Engineer: The target is the mannitol-specific cryptic phosphotransferase enzyme IIA component from Escherichia coli O157:H7: MRLSDYFPESSISVIHSAKDWQEAIDFSMVSLLDKNYISENYIQAIKDSTINNGPYYILAPGVAMPHARPECGALKTGMSLTLLEQGVYFPGNDEPIKLLIGLSAADADSHIGAIQALSELLCEEEILEQLLTASSEKQLADIISRG

The starting binder is a nanobody, numbered sequentially along its chain: QVQLVESGGGLVQAGGSLRLSCAASGRLLGITILGWYRQAPGKQRELVAAINNVGRTIYGDFVKGRFTISRGNAKNTVYLQMNSLSVEDTAVYYCAAAYVSGDIRDVLNPSNIDYWGQGTQVTVSS

Structure prediction before any mutation:
Amino acid sequence: MRLSDYFPESSISVIHSAKDWQEAIDFSMVSLLDKNYISENYIQAIKDSTINNGPYYILAPGVAMPHARPECGALKTGMSLTLLEQGVYFPGNDEPIKLLIGLSAADADSHIGAIQALSELLCEEEILEQLLTASSEKQLADIISRG
Amino acid sequence: QVQLVESGGGLVQAGGSLRLSCAASGRLLGITILGWYRQAPGKQRELVAAINNVGRTIYGDFVKGRFTISRGNAKNTVYLQMNSLSVEDTAVYYCAAAYVSGDIRDVLNPSNIDYWGQGTQVTVSS
């Protein structure tokens, strides 16, 4: 399954800023919520887990992959991509987050498959830099489709 | 396609110490928890210690402060320092990795572990 197959329509966005990390989570998940990939409880579960356990889903400088357990409300497997032109700070993290990769995985096998597809693209430092410095949704989509 | 390779097991006298290492390799993106379990003959596999990628830890009740889990600088290696060992600590020790949502308590249930190492034997002689 290609990485681009995980991204529903309108799931890739560029946003100027978020007022805090919680709004950044909302922005990263809204397309998945609107398409019934997740429930509202799933978004709240991500926020609660961040408060209780720290931002365990920060993958690299500037990059986070917000997600929760499937039983918290992951209904379909899919991803979103949100680039914040002005980064936002997450609790306990010293660097701003600019790229948020929302993940919904309906079961454990789908979760592993989605992570593997993502890692094939993001293992390349140049690809990650291109995503972090993109200026449009089309640029982001083009990079994702190469995978 | 995560490989976990344990090292540092062996024979030790009661009261002694060992340090176990686990090197993780492969597609590590999204792994949020690394840890150690153990299984003695005829017993169920049980949590020894786990650490998430932001440093939160959990220990099995039997540890009682004797063991310490830590991560290496590259964060792809996890260590278990075992002090004040007793015969009851004799077991195969397994490295474990999980994609769970970062609630460290999820690893109390071994079914939430996605990858296991092959294990390293620790034998404590009296």

How does it sit?

Analyst: The predictions give it no reliable placement on the target. All structures and outcomes here are computed, and none has been checked by experiment.

Engineer: Taking that as the parent, what does p.Asn53Leu/p.Tyr99Ser do in CDR2 and CDR3?

Analyst: Neither old residue has contacts to rely on. The mutant ranks worse and also lacks a dependable pose, so no contact explains the drop.

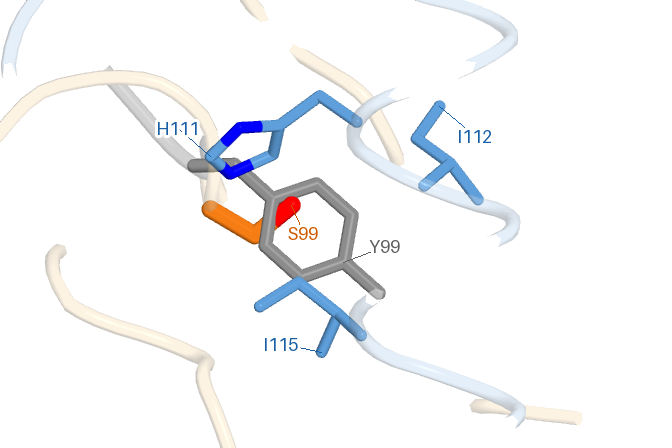
Binder edit p.Tyr99Ser, old side chain gray and new orange, with target His111, Ile112 and Ile115 in blue. Here and below, any dashes link polar atoms that lie close in one sampled model; the text goes by what most predictions agree on, which may be fewer bonds.

Engineer: And p.Asn53Met/p.Asp103Thr/p.Ile104His, in the same loops?

Analyst: Again the original partners are unknown. The combination is expected to hurt. Placement remains uncertain, and no single edit can be blamed.

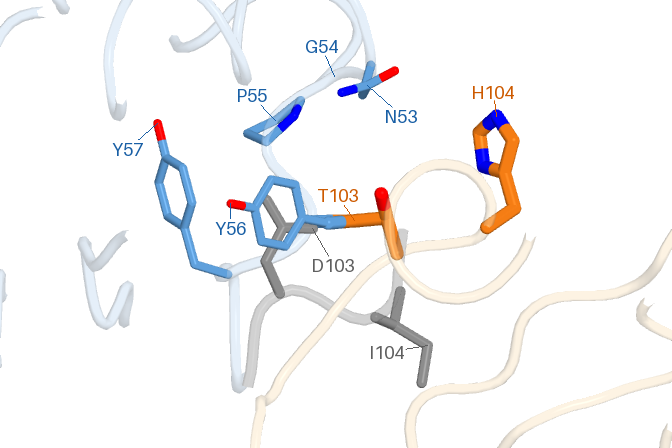
Edits p.Asp103Thr/p.Ile104His, the old binder overlaid on the new pose, with target Asn53, Pro55 and Tyr56.

Engineer: What about p.Ser101Asp alone?

Analyst: This CDR3 serine has no established partner, and the rank is essentially unchanged. A short acidic side chain does not settle the pose.

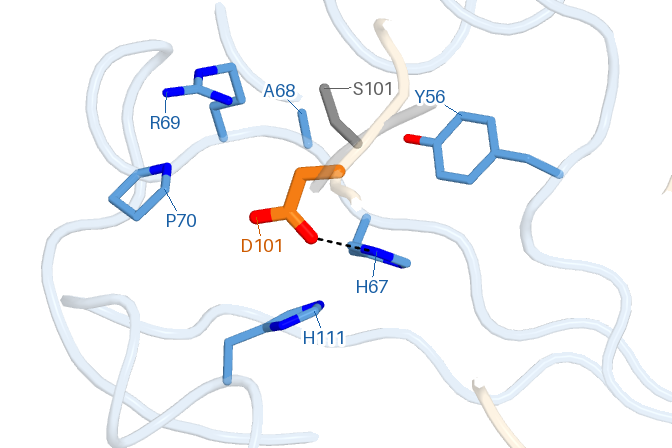
Edit p.Ser101Asp with target His67, Arg69 and His111.

Engineer: How does p.Arg27Gln/p.Thr32Trp/p.Val100Gln fare?

Analyst: These CDR1 and CDR3 residues have no trustworthy contacts either. The edits are predicted to be tolerated without benefit, leaving the binder unplaced.

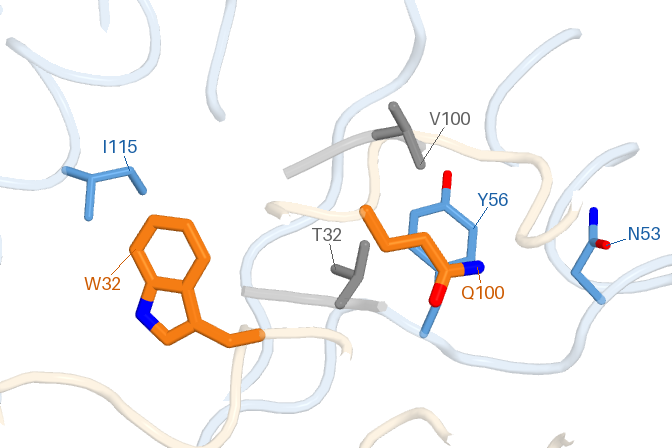
Edits p.Thr32Trp/p.Val100Gln with target Asn53, Tyr56 and Ile115.

Engineer: What about p.Gly30Tyr/p.Asp103Thr, also in CDR1 and CDR3?

Analyst: Against the same unplaced parent, it ranks lower. No reliable pose emerges, and the effects of adding a ring and removing a charge cannot be separated.

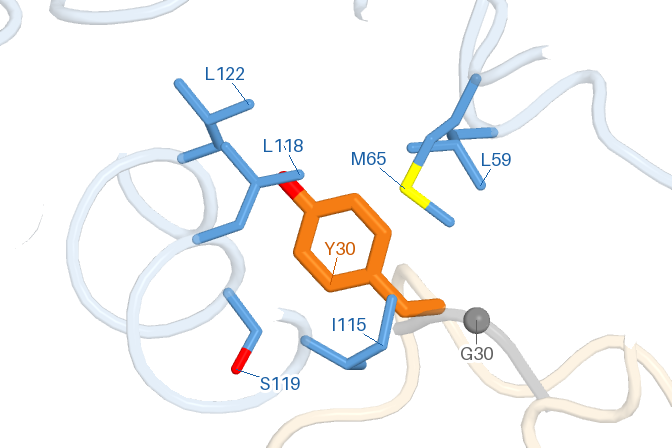
Edit p.Gly30Tyr with target Leu59, Met65, Ile115 and Leu122.

Engineer: And p.Ser101Trp in CDR3?

Analyst: The serine still has no defined contacts. This edit is predicted to be advantageous, and the mutant becomes the parent. The binder now adopts a definite pose, with Trp101 against target Arg69, Pro70, Ala105, Ala108 and His111. The broad indole probably supplies an anchoring surface that serine and aspartate lack in this background.

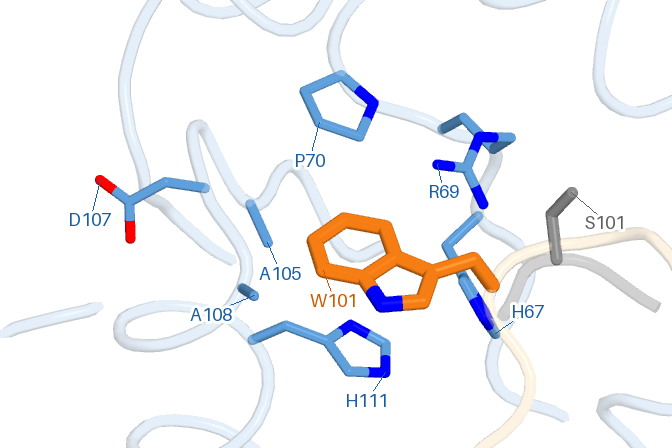
Edit p.Ser101Trp with target Arg69, Pro70, Ala105, Ala108 and His111.

Engineer: On that parent, what does p.Arg56Gln/p.Tyr115Leu do?

Analyst: CDR2 Arg56 hydrogen-bonds to the backbone of target Asn52 and rests on target Asn53, while CDR3 Tyr115 grazes target Gln116. The mutant probably ranks worse, so the parent stays. Binder Gln56 bonds to the backbone of target Asn53 instead, and Leu115 has no lasting contact. Elsewhere, CDR1 gains and loses contacts, and binder Asn53 and Val54 let go of target Ile58 and Pro55. A loosened CDR2 may be the cost.

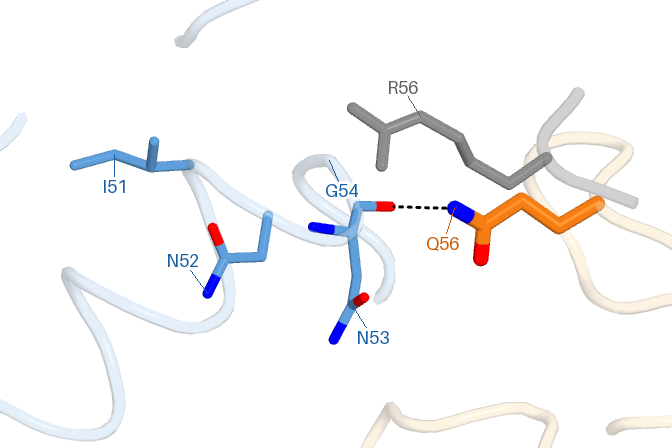
Edit p.Arg56Gln with target Asn52 and Asn53.

Engineer: What happens with p.Trp101Glu?

Analyst: It removes the ring lying across the target patch around Arg69 and His111. The mutant is slightly inferior by the score. Glu101 touches target His67, Arg69 and His111, hydrogen-bonding to the last, but leaves Pro70, Ala105 and Ala108. Polar contacts near a positive residue may recover much of what the ring offers. Tryptophan stays.

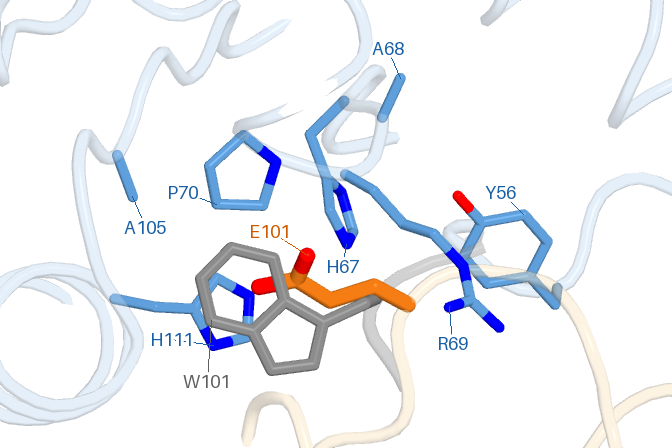
Edit p.Trp101Glu with target His67, Arg69 and His111.

Engineer: And its neighbour, p.Val100Phe?

Analyst: Binder Val100 leans on target Tyr56, and its backbone hydrogen-bonds to target His67. The mutant ranks about level and is not kept. Phe100 retains that bond but loses the packing, while the backbone of binder Gly102 gains a bond to Tyr56. These changes may cancel.

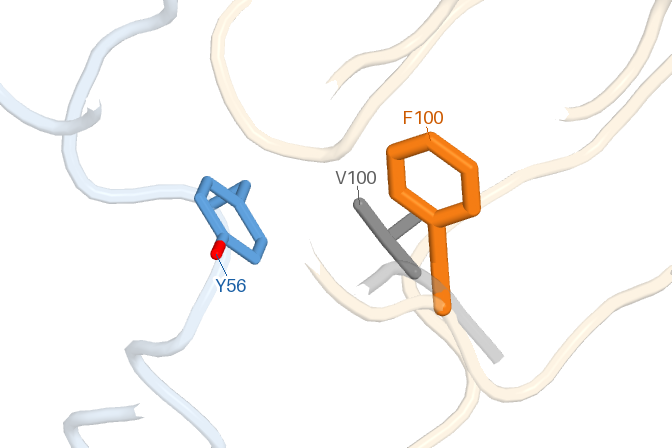
Edit p.Val100Phe with target Tyr56.

Engineer: How about p.Arg27Phe/p.Asn53Met/p.Tyr99Thr?

Analyst: Binder Arg27 touches target Cys123, binder Asn53 hydrogen-bonds to the target backbone at Tyr56 and Ile58, and Tyr99 covers target Ile112 and Ile115. Replacing them is predicted to be damaging, and the pose becomes unreliable. Methionine cannot reproduce the amide's bonds and threonine offers less surface than tyrosine, but neither explanation is isolated.

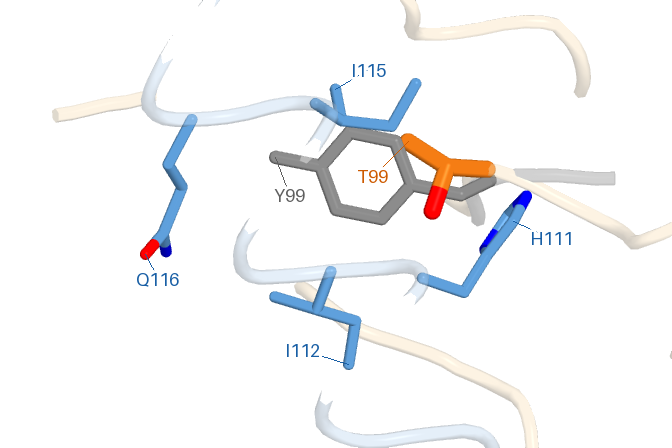
Edit p.Tyr99Thr with target Ile112, Ile115 and Gln116.

Engineer: And p.Arg27Met/p.Ile104Tyr?

Analyst: Arg27 sits against target Cys123, while CDR3 Ile104 has no consistent partner. The rank hardly moves, so the parent stands. Met27 lies against target Gln116 and Ser119, and Tyr104 reaches target Asn53. Losses elsewhere, including binder Leu29 leaving target Leu122, may offset those gains.

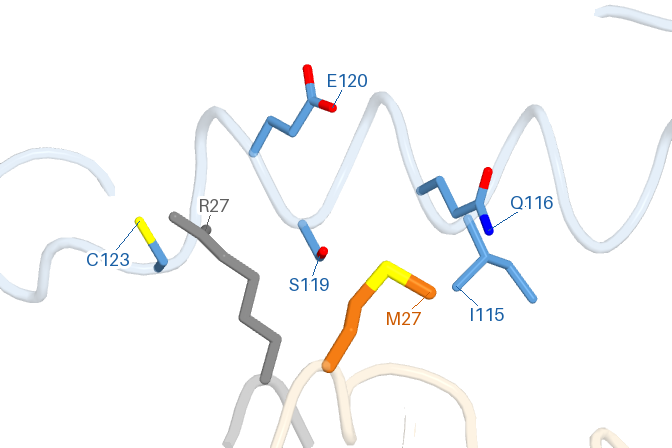
Edit p.Arg27Met with target Gln116, Ser119 and Cys123.

Engineer: What does p.Gly30Phe/p.Gly102Ala do?

Analyst: Gly30 only brushes target Leu59 and Ile115, and the Gly102 backbone hydrogen-bonds to target Ser49 and Asn53. This mutant ranks far higher and becomes the parent. The pose shifts, with Phe30 between target loop residue Leu59 and helix residues Ile115, Leu118, Ser119 and Leu122. Ala102 meets target Tyr56, Ala68 and Arg69, although binder Asp106 loses its salt bridge to Arg69. Burying a ring in a largely hydrophobic pocket plausibly helps, and replacing glycines may stiffen the loops, but the edits share the credit. The earlier Tyr30 carries an extra hydroxyl and comes with another parent and companion edit, so it is not a clean comparison.

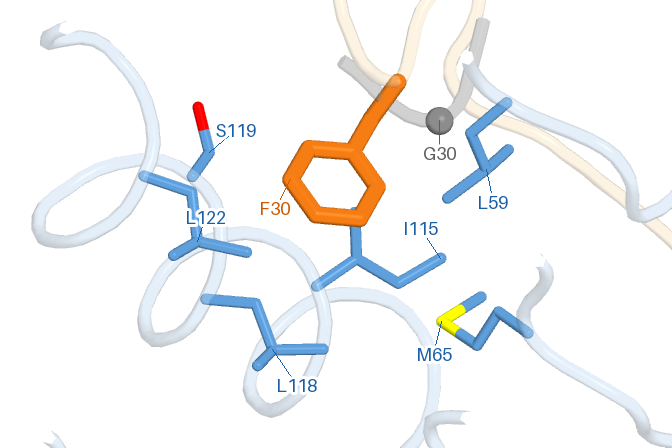
Edit p.Gly30Phe with target Leu59, Ile115, Leu118, Ser119 and Leu122.

Engineer: Then what of p.Val100Pro/p.Trp101Ser/p.Asp114Val, all in CDR3?

Analyst: Val100 now touches target Tyr56, Leu59 and His67, with a backbone bond to His111. Trp101 lies on target Ala108, His111 and Ile112, and Asp114 has no stable partner. Together the edits are expected to help, and they are carried forward. Pro100 keeps the backbone bond and meets target Met65, Ser101 only skims target Tyr56 and His67, and Val114 settles on target Ile112. Binder Leu29, Phe30 and Tyr99 also gain packing. Proline may brace the loop while valine adds hydrophobic contact, making tryptophan dispensable in this setting, though individual contributions are unresolved.

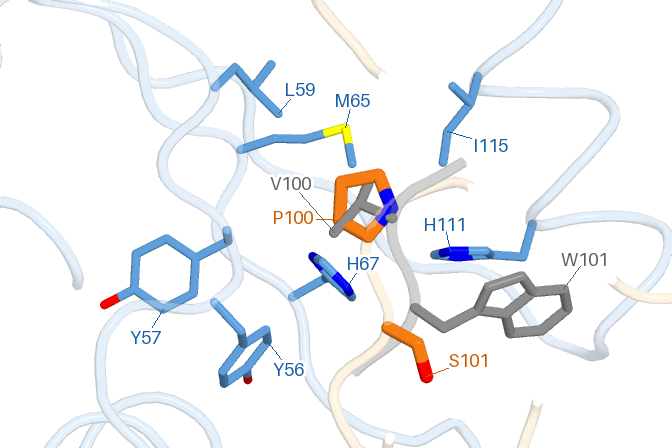
Edits p.Val100Pro/p.Trp101Ser with target Tyr56, Met65, His67 and His111.

Engineer: What about p.Ile58Val in CDR2?

Analyst: Binder Ile58 makes no persistent target contact. Shortening it is predicted to be tolerated without gain, so isoleucine stays. Valine is similarly unengaged, which probably explains the indifference, although binder Arg27 and Arg56 lose some contact.

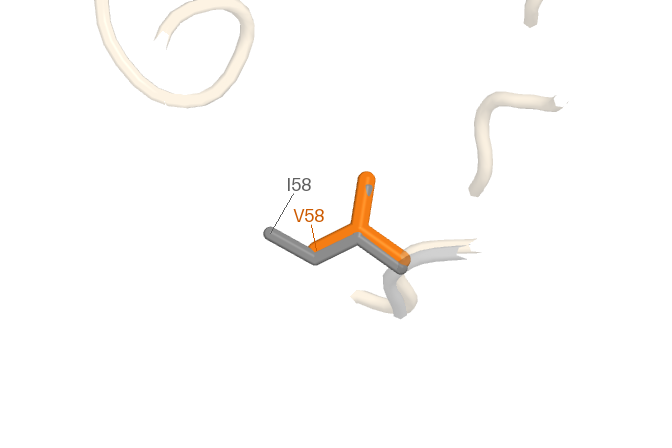
Edit p.Ile58Val, with no target residue near enough to draw.

Engineer: And p.Phe30Leu?

Analyst: Phe30 nestles among target Leu59, Met65, Ile115, Leu118, Ser119 and Leu122. The mutant ranks worse. Leucine occupies the same pocket but misses Met65 and Leu122, and binder Val114 comes off target Ile112. This single edit suggests that the pocket needs the ring's reach and shape as well as hydrophobicity.

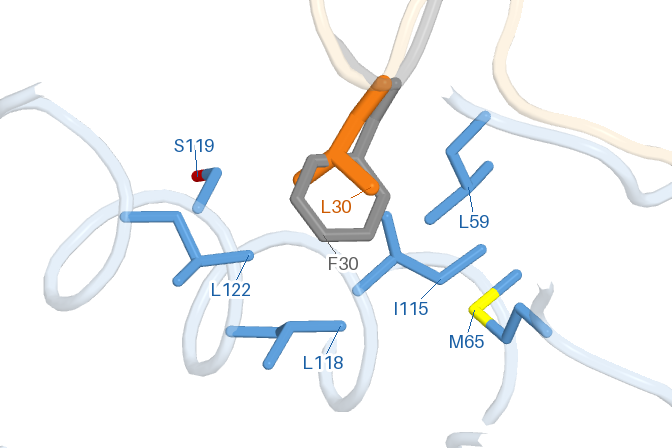
Edit p.Phe30Leu with target Leu59, Met65, Ile115 and Leu122.

Engineer: Which design ranks highest overall?

Analyst: The one carrying p.Gly30Phe/p.Val100Pro/p.Gly102Ala/p.Asp114Val, with position 101 back at serine. It ranks far above the start and has a confidently predicted interface: QVQLVESGGGLVQAGGSLRLSCAASGRLLFITILGWYRQAPGKQRELVAAINNVGRTIYGDFVKGRFTISRGNAKNTVYLQMNSLSVEDTAVYYCAAAYPSADIRDVLNPSNIVYWGQGTQVTVSS

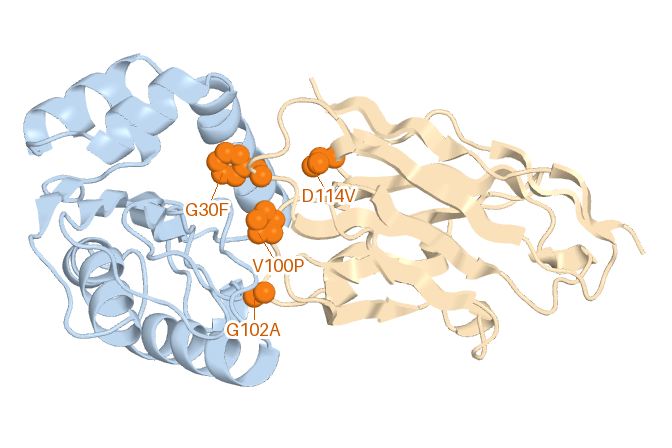
The whole final complex, target pale blue and binder pale orange, with side chains that differ from the start as orange spheres.

Engineer: So what does this target want from a binder?

Analyst: The predictions favor hydrophobic cover for its helical face and adjoining loops. Binder Phe30 fills the pocket around target Leu59, Met65 and Leu122, with Leu29 alongside, while binder Tyr99 and Val114 cover target Ile112. Compact CDR3 residues suit the loops, with Pro100 against target Met65 and Ala102 against target Tyr56 and Ala68, though their support comes from combined edits.

Around that core, the favored design uses polar side chains. Binder Asn53 bonds to the backbone of target Ile58, Arg56 to target Asn53, and Arg27 to the backbone of target Cys123. Binder Asp103 and Asp106 form salt bridges with target Arg69.

The predictions argue against shrinking binder Phe30 to leucine. They also suggest caution at binder Asn53, Tyr99 and Asp103, since every mutant replacing them ranks lower, though always with other edits. Bulk alone is not favored: phenylalanine adds nothing at binder position 100, and tryptophan at 101 helps the unplaced start, yet the best design does without it.